# Reshaping a minibinder against a family 25 glycosyltransferase

The target is a glycosyltransferase family 25 protein from Gammaproteobacteria, or possibly one domain of it.

Target sequence: MRNLKSIYILSVKGSPRQANFKTFPFKYSFFYAISLDQLDVFDDDASFNKYKRIVRNTEKSCTLSHISIAKDFLGKNHDWLIILEDDAVIVGDFEKLLSSLDNHKFNRPTALIIGHSKTDPRFSIVQRLKQPLYNPFYIGDFRFGKKEVNYIGTVSYILNYPAAQILAKMDRPYWVADDWIEIEKKGINVFHIEENIIYENLDGVSSTGNKVYIRHDIYKKPISNIMSIIYHQVKFFLKEKCHF

Starting minibinder, 73 residues: MRYLSDDEADRIAREAEAILNSSDSDSEESARRLERLYRRAKDYVDNGQVRSPFVQYVIHQARKKIKERRRRR

Folding the sequences together gives this model.
């Protein structure tokens, strides 16, 4: 039996970024971000106690919007919730990934991170070497697993139905949307795809993001990057190959 | 666009802290003063323009006090 999938694109009402999806070949829905005047449900006290800073209104809106998407998804009674932000750029085989979900099932609440925000895909090899994939498994031809440090951002990820139920039940959230450690504490297993298929579009003001990314490339800090790669590869070998 | 300088943010936070610690912090006058100070800083804090941990803490306490007073009414 083929799994049913719901694709949501999180956007802001009236945003010109919605035009980027006019030729998107998959059935999807836009979901409009929670208005900045509807943030009272967010738990400011718990949030400040956790982060030691005031969480910005746009960050609160993002968290509440992802929860609201999960709530809406439950009404459709589908198997897989797929979320893209409106600046998502597909660089990998998204169609093949969607087809691979047709026959795959997790018994536990599961989140699959398939995108990386604020990151230039040209340096994906450095990213993979610095953050090796632990306890790998396959969904079709795609390799997933655990990373020691979760990727930043929510540009694209996938929830199964039980994970969406957990997210939808949160009535006073206090966490920022990409705080995957907090998400794991709620009982959702978080896995990362080995090769991200979605990246954040850095166009417009992406020169700031591109400049930051260029500064972190192998040519700008080669010794630091090489030492980081060696450290993480040795740690990976000891942990995965020698079971330490 | 006008920005809030570090010195101005610090002065707002110190004045708000004094109100929060005063013996008449629950009075209507203190509430009006606190809300005015909060409004002066609110947009800059919400936009991430004010990074000082002291200012962030005091503005958070002011927001908390304002919300508590609204519930009592």
């Amino acid at each position: 039996m083929r799994n049913l999938k719901s694709i949501y694109i999180l956007s802001v009402k009236g945003s010109p970024r919605q035009a980027n999806f006019k030729t998107f070949p998959f059935k999807y829905s836009f979901f409009y971000a929670i208005s900045l005047d509807q943030l009272d449900v967010f738990d400011d006290d718990a949030s400040f106690n956790k982060y030691k800073r005031i969480v910005r209104n746009t960050e609160k809106s993002c968290t509440l919007s992802h929860i609201s998407i999960a709530k809406d998804f439950l009404g459709k009674n589908h198997d897989w919730l797929i979320i893209l932000e409106d600046d998502a750029v597909i660089v990998g085989d998204f169609e093949k990934l969607l087809s691979s979900l047709d026959n795959h099932k997790f018994n536990r609440p599961t989140a699959l991170i398939i995108g990386h925000s604020k990151t230039d895909p040209r340096f994906s090899i450095v990213q993979r070497l610095k953050q090796p994939l632990y306890n790998p498994f396959y969904i079709g031809d795609f390799r997933f697993g655990k990373k020691e440090v979760n990727y930043i951002g929510t540009v694209s990820y996938i929830l199964n139905y039980p994970a969406a139920q957990i997210l939808a039940k949160m009535d006073r959230p206090y966490w920022v949307a990409d705080d995957w450690i907090e998400i794991e504490k709620k009982g959702i297993n978080v896995f990362h795809i080995e090769e991200n298929i979605i990246y954040e579009n850095l166009d417009g003001v992406s020169s700031t993001g591109n400049k930051v990314y260029i500064r972190h490339d192998i040519y700008k800090k080669p010794i630091s990057n090489i030492m980081s790669i060696i450290y993480h590869q040795v740690k990976f070998f000891l942990k995965e190959k020698c079971h330490f | 666009m006008r920005y809030l300088s570090d010195d101005e943010a610090d002065r707002i936070a110190r004045e708000a802290e004094a109100i929060l610690n005063s013996s008449d912090s629950d009075s209507e006058e203190s509430a009006r003063r606190l809300e005015r100070l909060y409004r002066r800083a609110k947009d800059y804090v919400d936009n991430g323009q004010v990074r000082s941990p002291f200012v962030q803490y005091v503005i958070h306490q002011a927001r908390k006090k304002i919300k508590e007073r609204r519930r009592r009414r």

The target's site comprises D44, D45, F48, N57 and K60 in helices, and R53, I54 and R56 in loops. All structures and binding changes here are computed predictions, not measurements. Each step alters the incumbent, the best design so far, and "position" always refers to the binder.

## Step 1

V to K at position 45 and Q to E at position 56 replace two residues touching target I54; the glutamine also meets target R53. Does the variant gain or lose affinity?

Result: It loses predicted affinity and has no reliable pose. Charges may be unwelcome beside the nonpolar target I54.

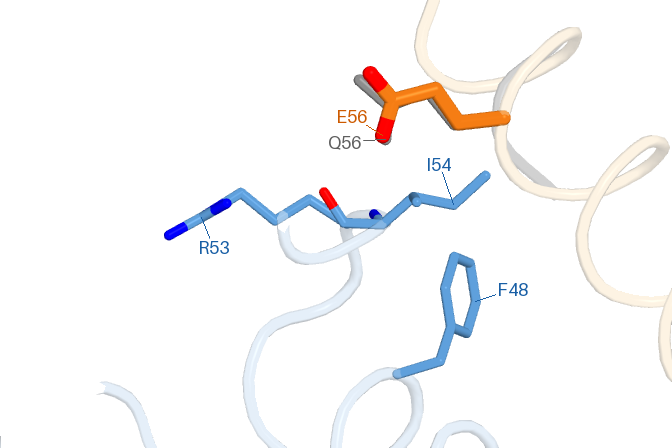
Q to E at position 56, overlaid on the earlier pose, with the old side chain gray, the new one orange, and target F48, R53 and I54 blue. The close-ups each come from a single predicted structure, whose polar contacts are dashed; the text goes by what most predictions agree on, which may be fewer bonds.

## Step 2

V to T at position 45 alters a contact with target I54, while G to A at position 48 enlarges a loop residue grazing target R56. How is the favourability of binding affected?

Result: It goes down in the prediction, leaving the binder's placement uncertain. Threonine resembles valine in shape, so its polarity may matter, or the loop may need glycine's flexibility.

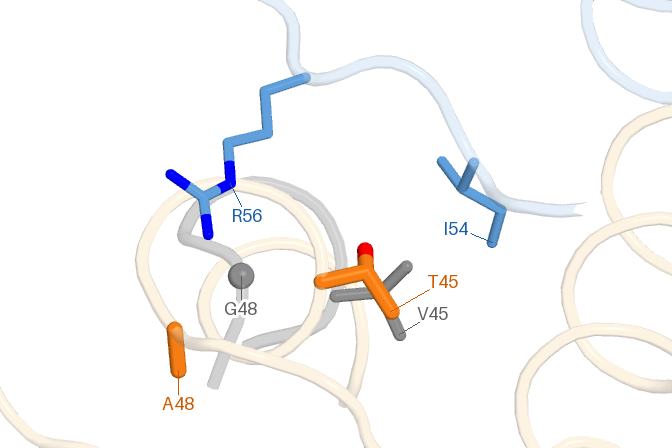
V to T at position 45 and G to A at position 48, with target I54 and R56.

## Step 3

Binder Q56 touches target R53 and hydrogen-bonds to the backbone of target I54, while binder Y57 rests on target F48. Would Q to H at position 56 and Y to K at position 57 strengthen the grip?

Result: Yes, predicted binding is far stronger, and this becomes the incumbent. Binder H56 keeps glutamine's contacts and adds packing against target I54, which binder H60 gives up. Binder K57 only brushes target F48. Histidine's ring may fit the target loop better, though either replacement could be responsible.

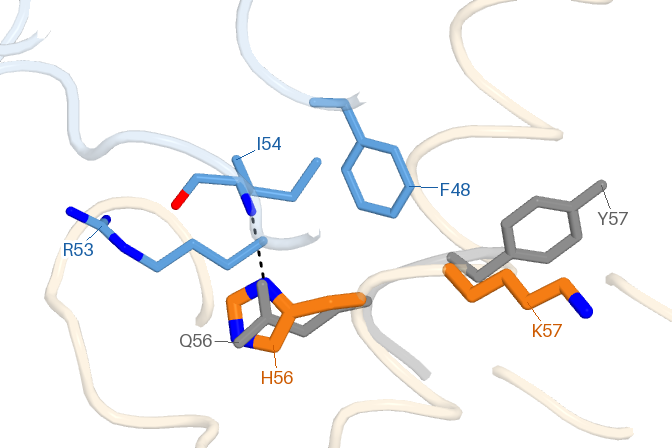
Q to H at position 56 and Y to K at position 57, with target F48, R53 and I54.

## Step 4

G to E at position 48, H to D at position 56 and K to Y at position 67 replace residues that respectively graze target R56, hold target R53 and I54, and pair with target D44. Is binding improved, impaired or maintained?

Result: It is likely impaired, severely, and no dependable pose emerges. Losing both histidine's ring and a salt bridge may explain this.

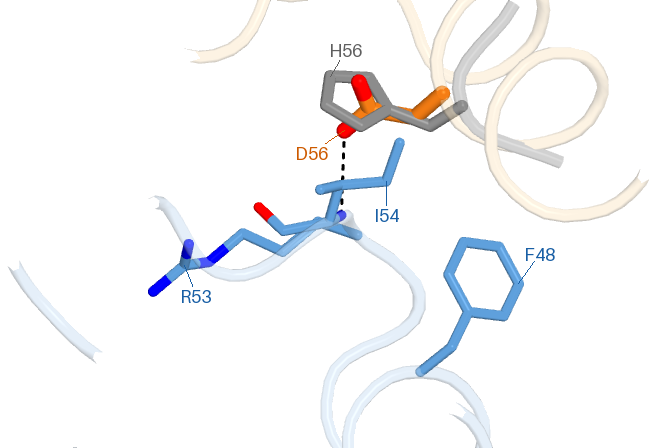
H to D at position 56, with target F48, R53 and I54.

## Step 5

Binder G48 and K57 skim target R56 and F48 respectively, and binder H60 lies against target D45 and F48. With G to D at position 48, K to L at position 57 and H to Y at position 60, is binding worse than the incumbent's?

Result: Yes, it is predicted to be far worse. Tyrosine may crowd histidine's space, but without a trustworthy pose the cause stays open.

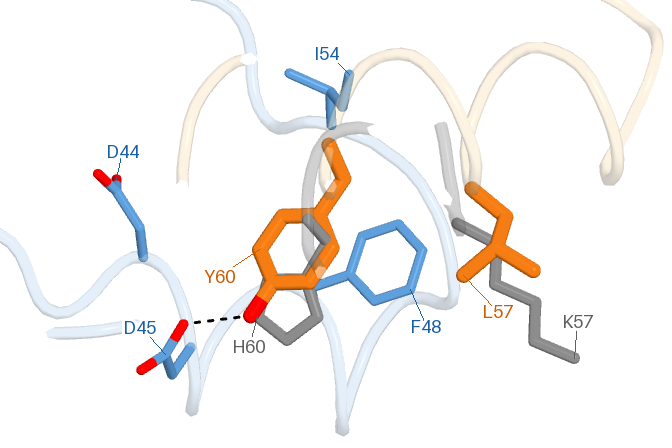
H to Y at position 60 and K to L at position 57, with target D44, D45, F48 and I54.

## Step 6

V to D at position 45 and H to F at position 56 change two side chains resting on target I54. Is this a gain-of-affinity pair?

Result: No, computed affinity falls sharply, with no settled pose. Aspartate probably suits this nonpolar contact poorly, and phenylalanine's side chain cannot supply histidine's hydrogen bond.

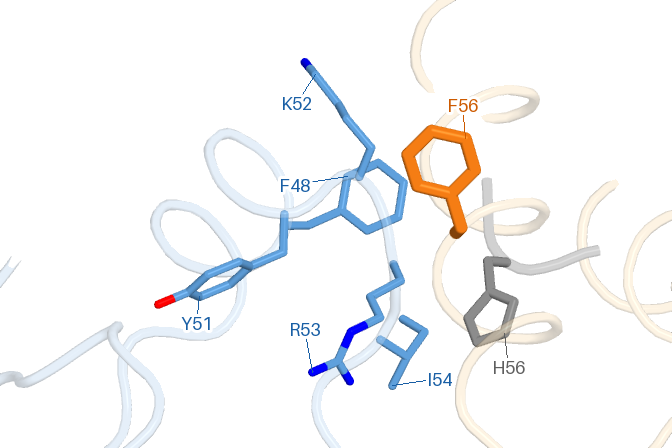
H to F at position 56, overlaid on the earlier pose, with target F48, R53 and I54 among the residues drawn.

## Step 7

M to S at position 1, Y to E at position 3 and I to V at position 59 replace residues that lack steady target contacts in the incumbent. Is affinity gained or lost?

Result: Predicted affinity is gained, and all three replacements carry forward. Binder V59 and K42 now pack against target I54, and binder D46 adds a hydrogen bond to the backbone of target N57. The smaller valine may let the helices settle closer, though its effect is not isolated.

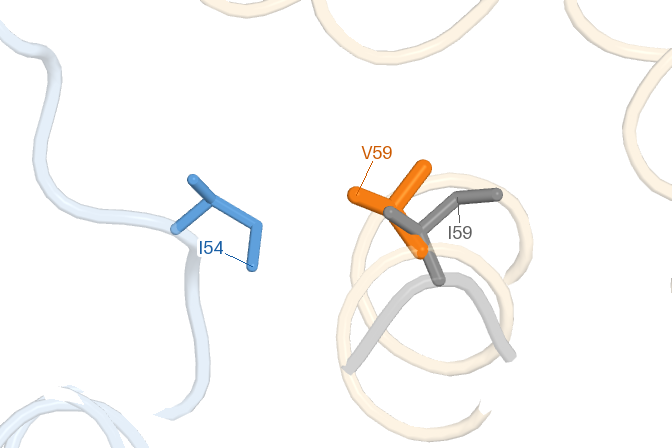
I to V at position 59, with target I54.

## Step 8

Binder V45 touches target I54, and binder D46 hydrogen-bonds to target N57. How do V to I at position 45 and D to S at position 46 affect the favourability of binding?

Result: Modelled favourability drops steeply. Binder I45 still meets target I54, but binder S46 only grazes target R56 and N57, and binder K42 loses its contacts. Serine may be too short to maintain aspartate's hydrogen bonds.

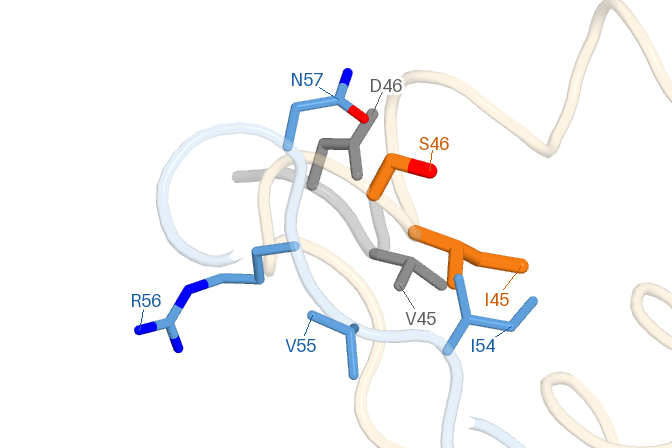
D to S at position 46 and V to I at position 45, with target I54, V55, R56 and N57.

## Step 9

Binder K42 and V45 touch target I54, the lysine also hydrogen-bonding to target N57, while binder K64 skims target D45. Would K to F at position 42, V to D at position 45 and K to P at position 64 tighten the grip?

Result: No, the predicted grip is far weaker and the pose unresolved. Proline may disrupt the binder's third helix, and aspartate again puts charge at a nonpolar contact.

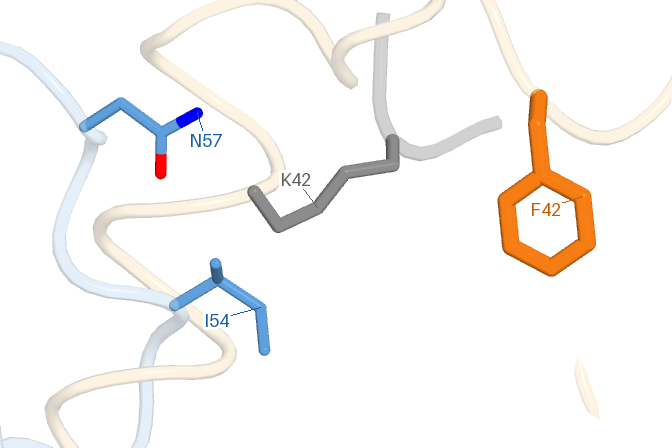
K to F at position 42, overlaid on the earlier pose, with target I54 and N57.

## Step 10

G to E at position 48 alters a faint contact with target R56, and H to F at position 60 swaps the ring lying on target D45 and F48. Does this improve, impair or maintain binding?

Result: It likely impairs binding greatly. Binder E48 has no steady partner, while binder F60 touches target D44, D45, F48 and I54. Binder D46 gains a hydrogen bond to target R56 and binder K64 a salt bridge to target D45, but binder K42 loses its contacts. These mixed changes do not readily explain the drop.

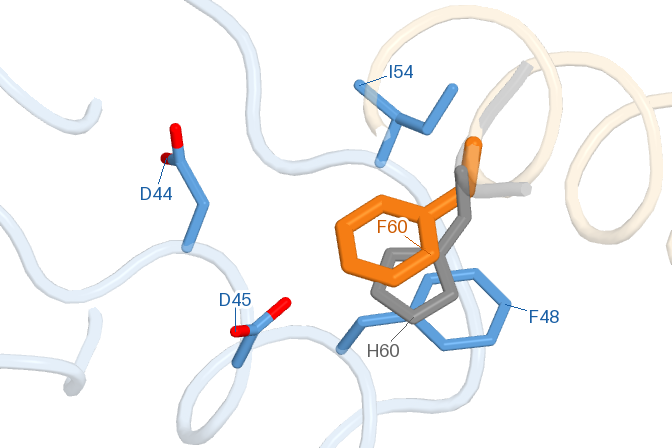
H to F at position 60, with target D44, D45, F48 and I54.

## Step 11

R to I at position 63 removes a salt bridge with target D44, and K to Q at position 64 neutralises a residue brushing target D45. Does this variant bind worse than the incumbent?

Result: Yes, it is expected to bind far worse, and no clear pose forms. The target's acidic pair probably favours positive partners.

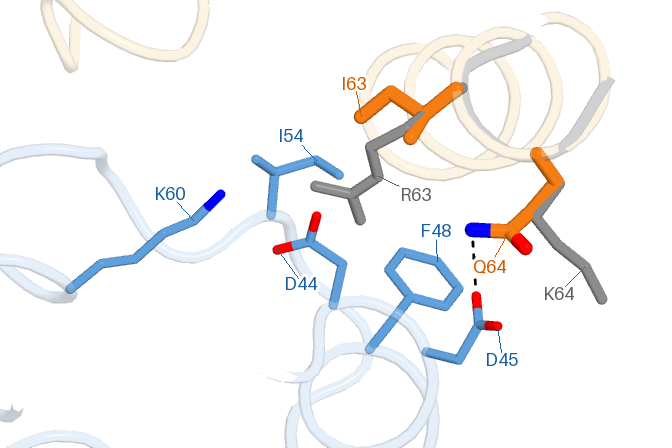
R to I at position 63 and K to Q at position 64, with target D44, D45, F48, I54 and K60.

## Step 12

Binder H56 holds target R53 and I54, and binder H60 meets target D45 and F48. Are H to Y at position 56 and H to R at position 60 a gain-of-affinity combination?

Result: No, they greatly reduce predicted affinity and leave the placement doubtful. Either larger side chain may fit poorly where histidine sits.

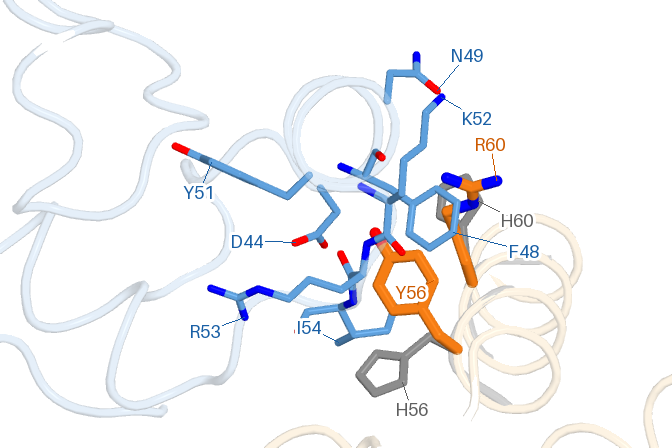
H to Y at position 56 and H to R at position 60, overlaid on the earlier pose, with target residues including D44, F48, R53 and I54.

## Step 13

Binder K42 touches target I54 and N57 near the like-charged target K60, and binder K67 pairs with target D44. With K to F at position 42 and K to R at position 67, does affinity rise or fall?

Result: Predicted affinity rises, making this the incumbent. Binder F42 lies against target I54 and N57, and binder R67 keeps the salt bridge, though binder D46 loses a hydrogen bond to target N57. Phenylalanine may relieve repulsion while preserving packing, but arginine could also contribute.

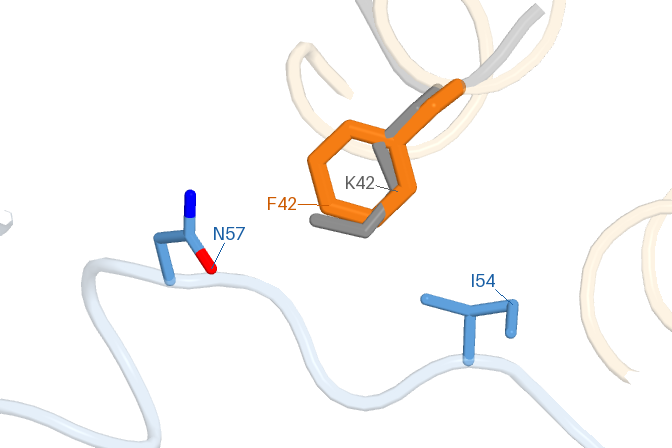
K to F at position 42, with target I54 and N57.

## Step 14

V to R at position 45 lengthens a residue touching target I54, and D to E at position 46 one touching target R56 and N57. What happens to the favourability of binding?

Result: Computed favourability falls sharply. Neither new residue holds a steady contact, and binder F42 disengages too. The longer, charged side chains may push the binder's second helix away.

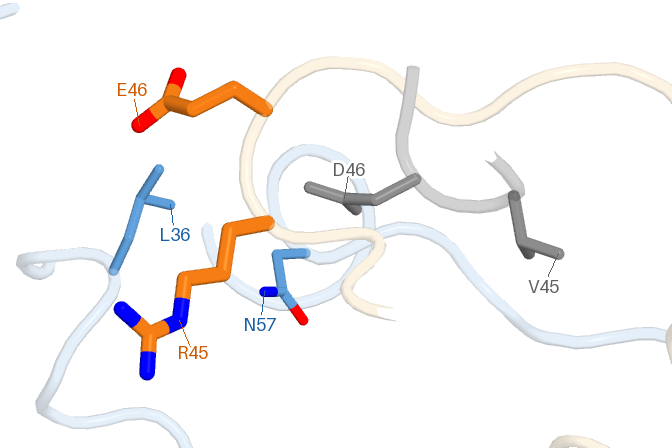
D to E at position 46 and V to R at position 45, with the old binder overlaid on the new pose beside target L36 and N57.

## Step 15

H to D at position 56 removes the ring against target R53 and I54, and R to F at position 63 removes a charged partner of target D44. Would the grip strengthen?

Result: No, the modelled grip weakens greatly, with no convincing pose. Lost loop packing and a lost salt bridge are both plausible causes.

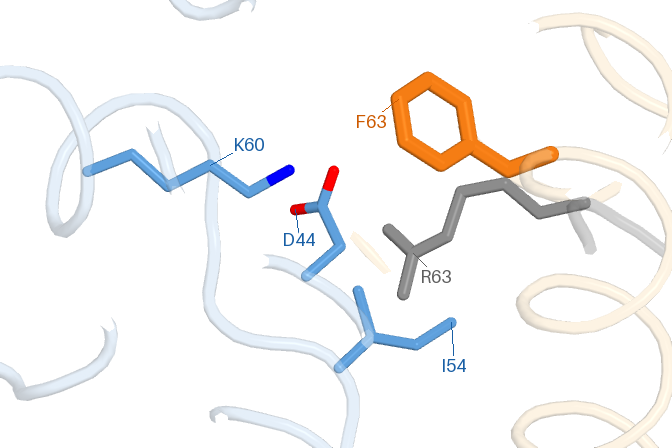
R to F at position 63, with target D44, I54 and K60.

## What does this target want from a binder?

The best design combines steps 3, 7 and 13. It has a confidently modelled interface and is predicted to bind far better than the start.

Final sequence: SRELSDDEADRIAREAEAILNSSDSDSEESARRLERLYRRAFDYVDNGQVRSPFVHKVVHQARKKIRERRRRR

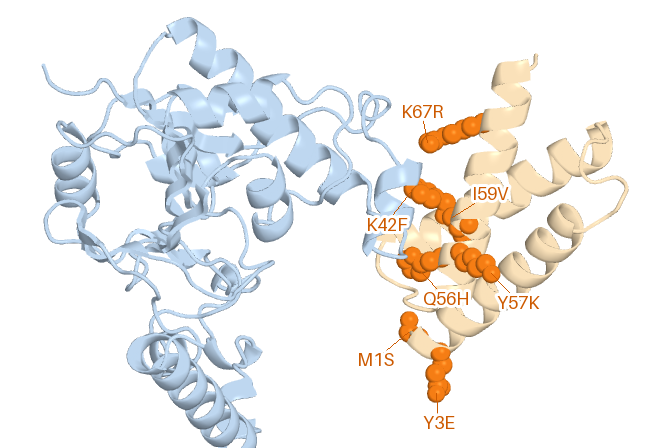
The final complex, with the target pale blue, the binder pale orange and side chains that differ from the start as orange spheres.

The predictions favour surrounding target I54 with nonpolar side chains: phenylalanine at position 42 and compact valines at positions 45 and 59. They favour histidine at position 56 and aspartate at position 46, which hydrogen-bond to the target backbone at I54 and N57 respectively. Histidine at position 60 covers target D45 and F48, and positive side chains at positions 63 and 67 pair with target D44.

They disfavour polar or charged residues at position 45, shortening or lengthening the aspartate at position 46, replacing either histidine or the loop glycine at position 48, and removing the charge at position 63. Since every step combines replacements, each of these preferences is an inference.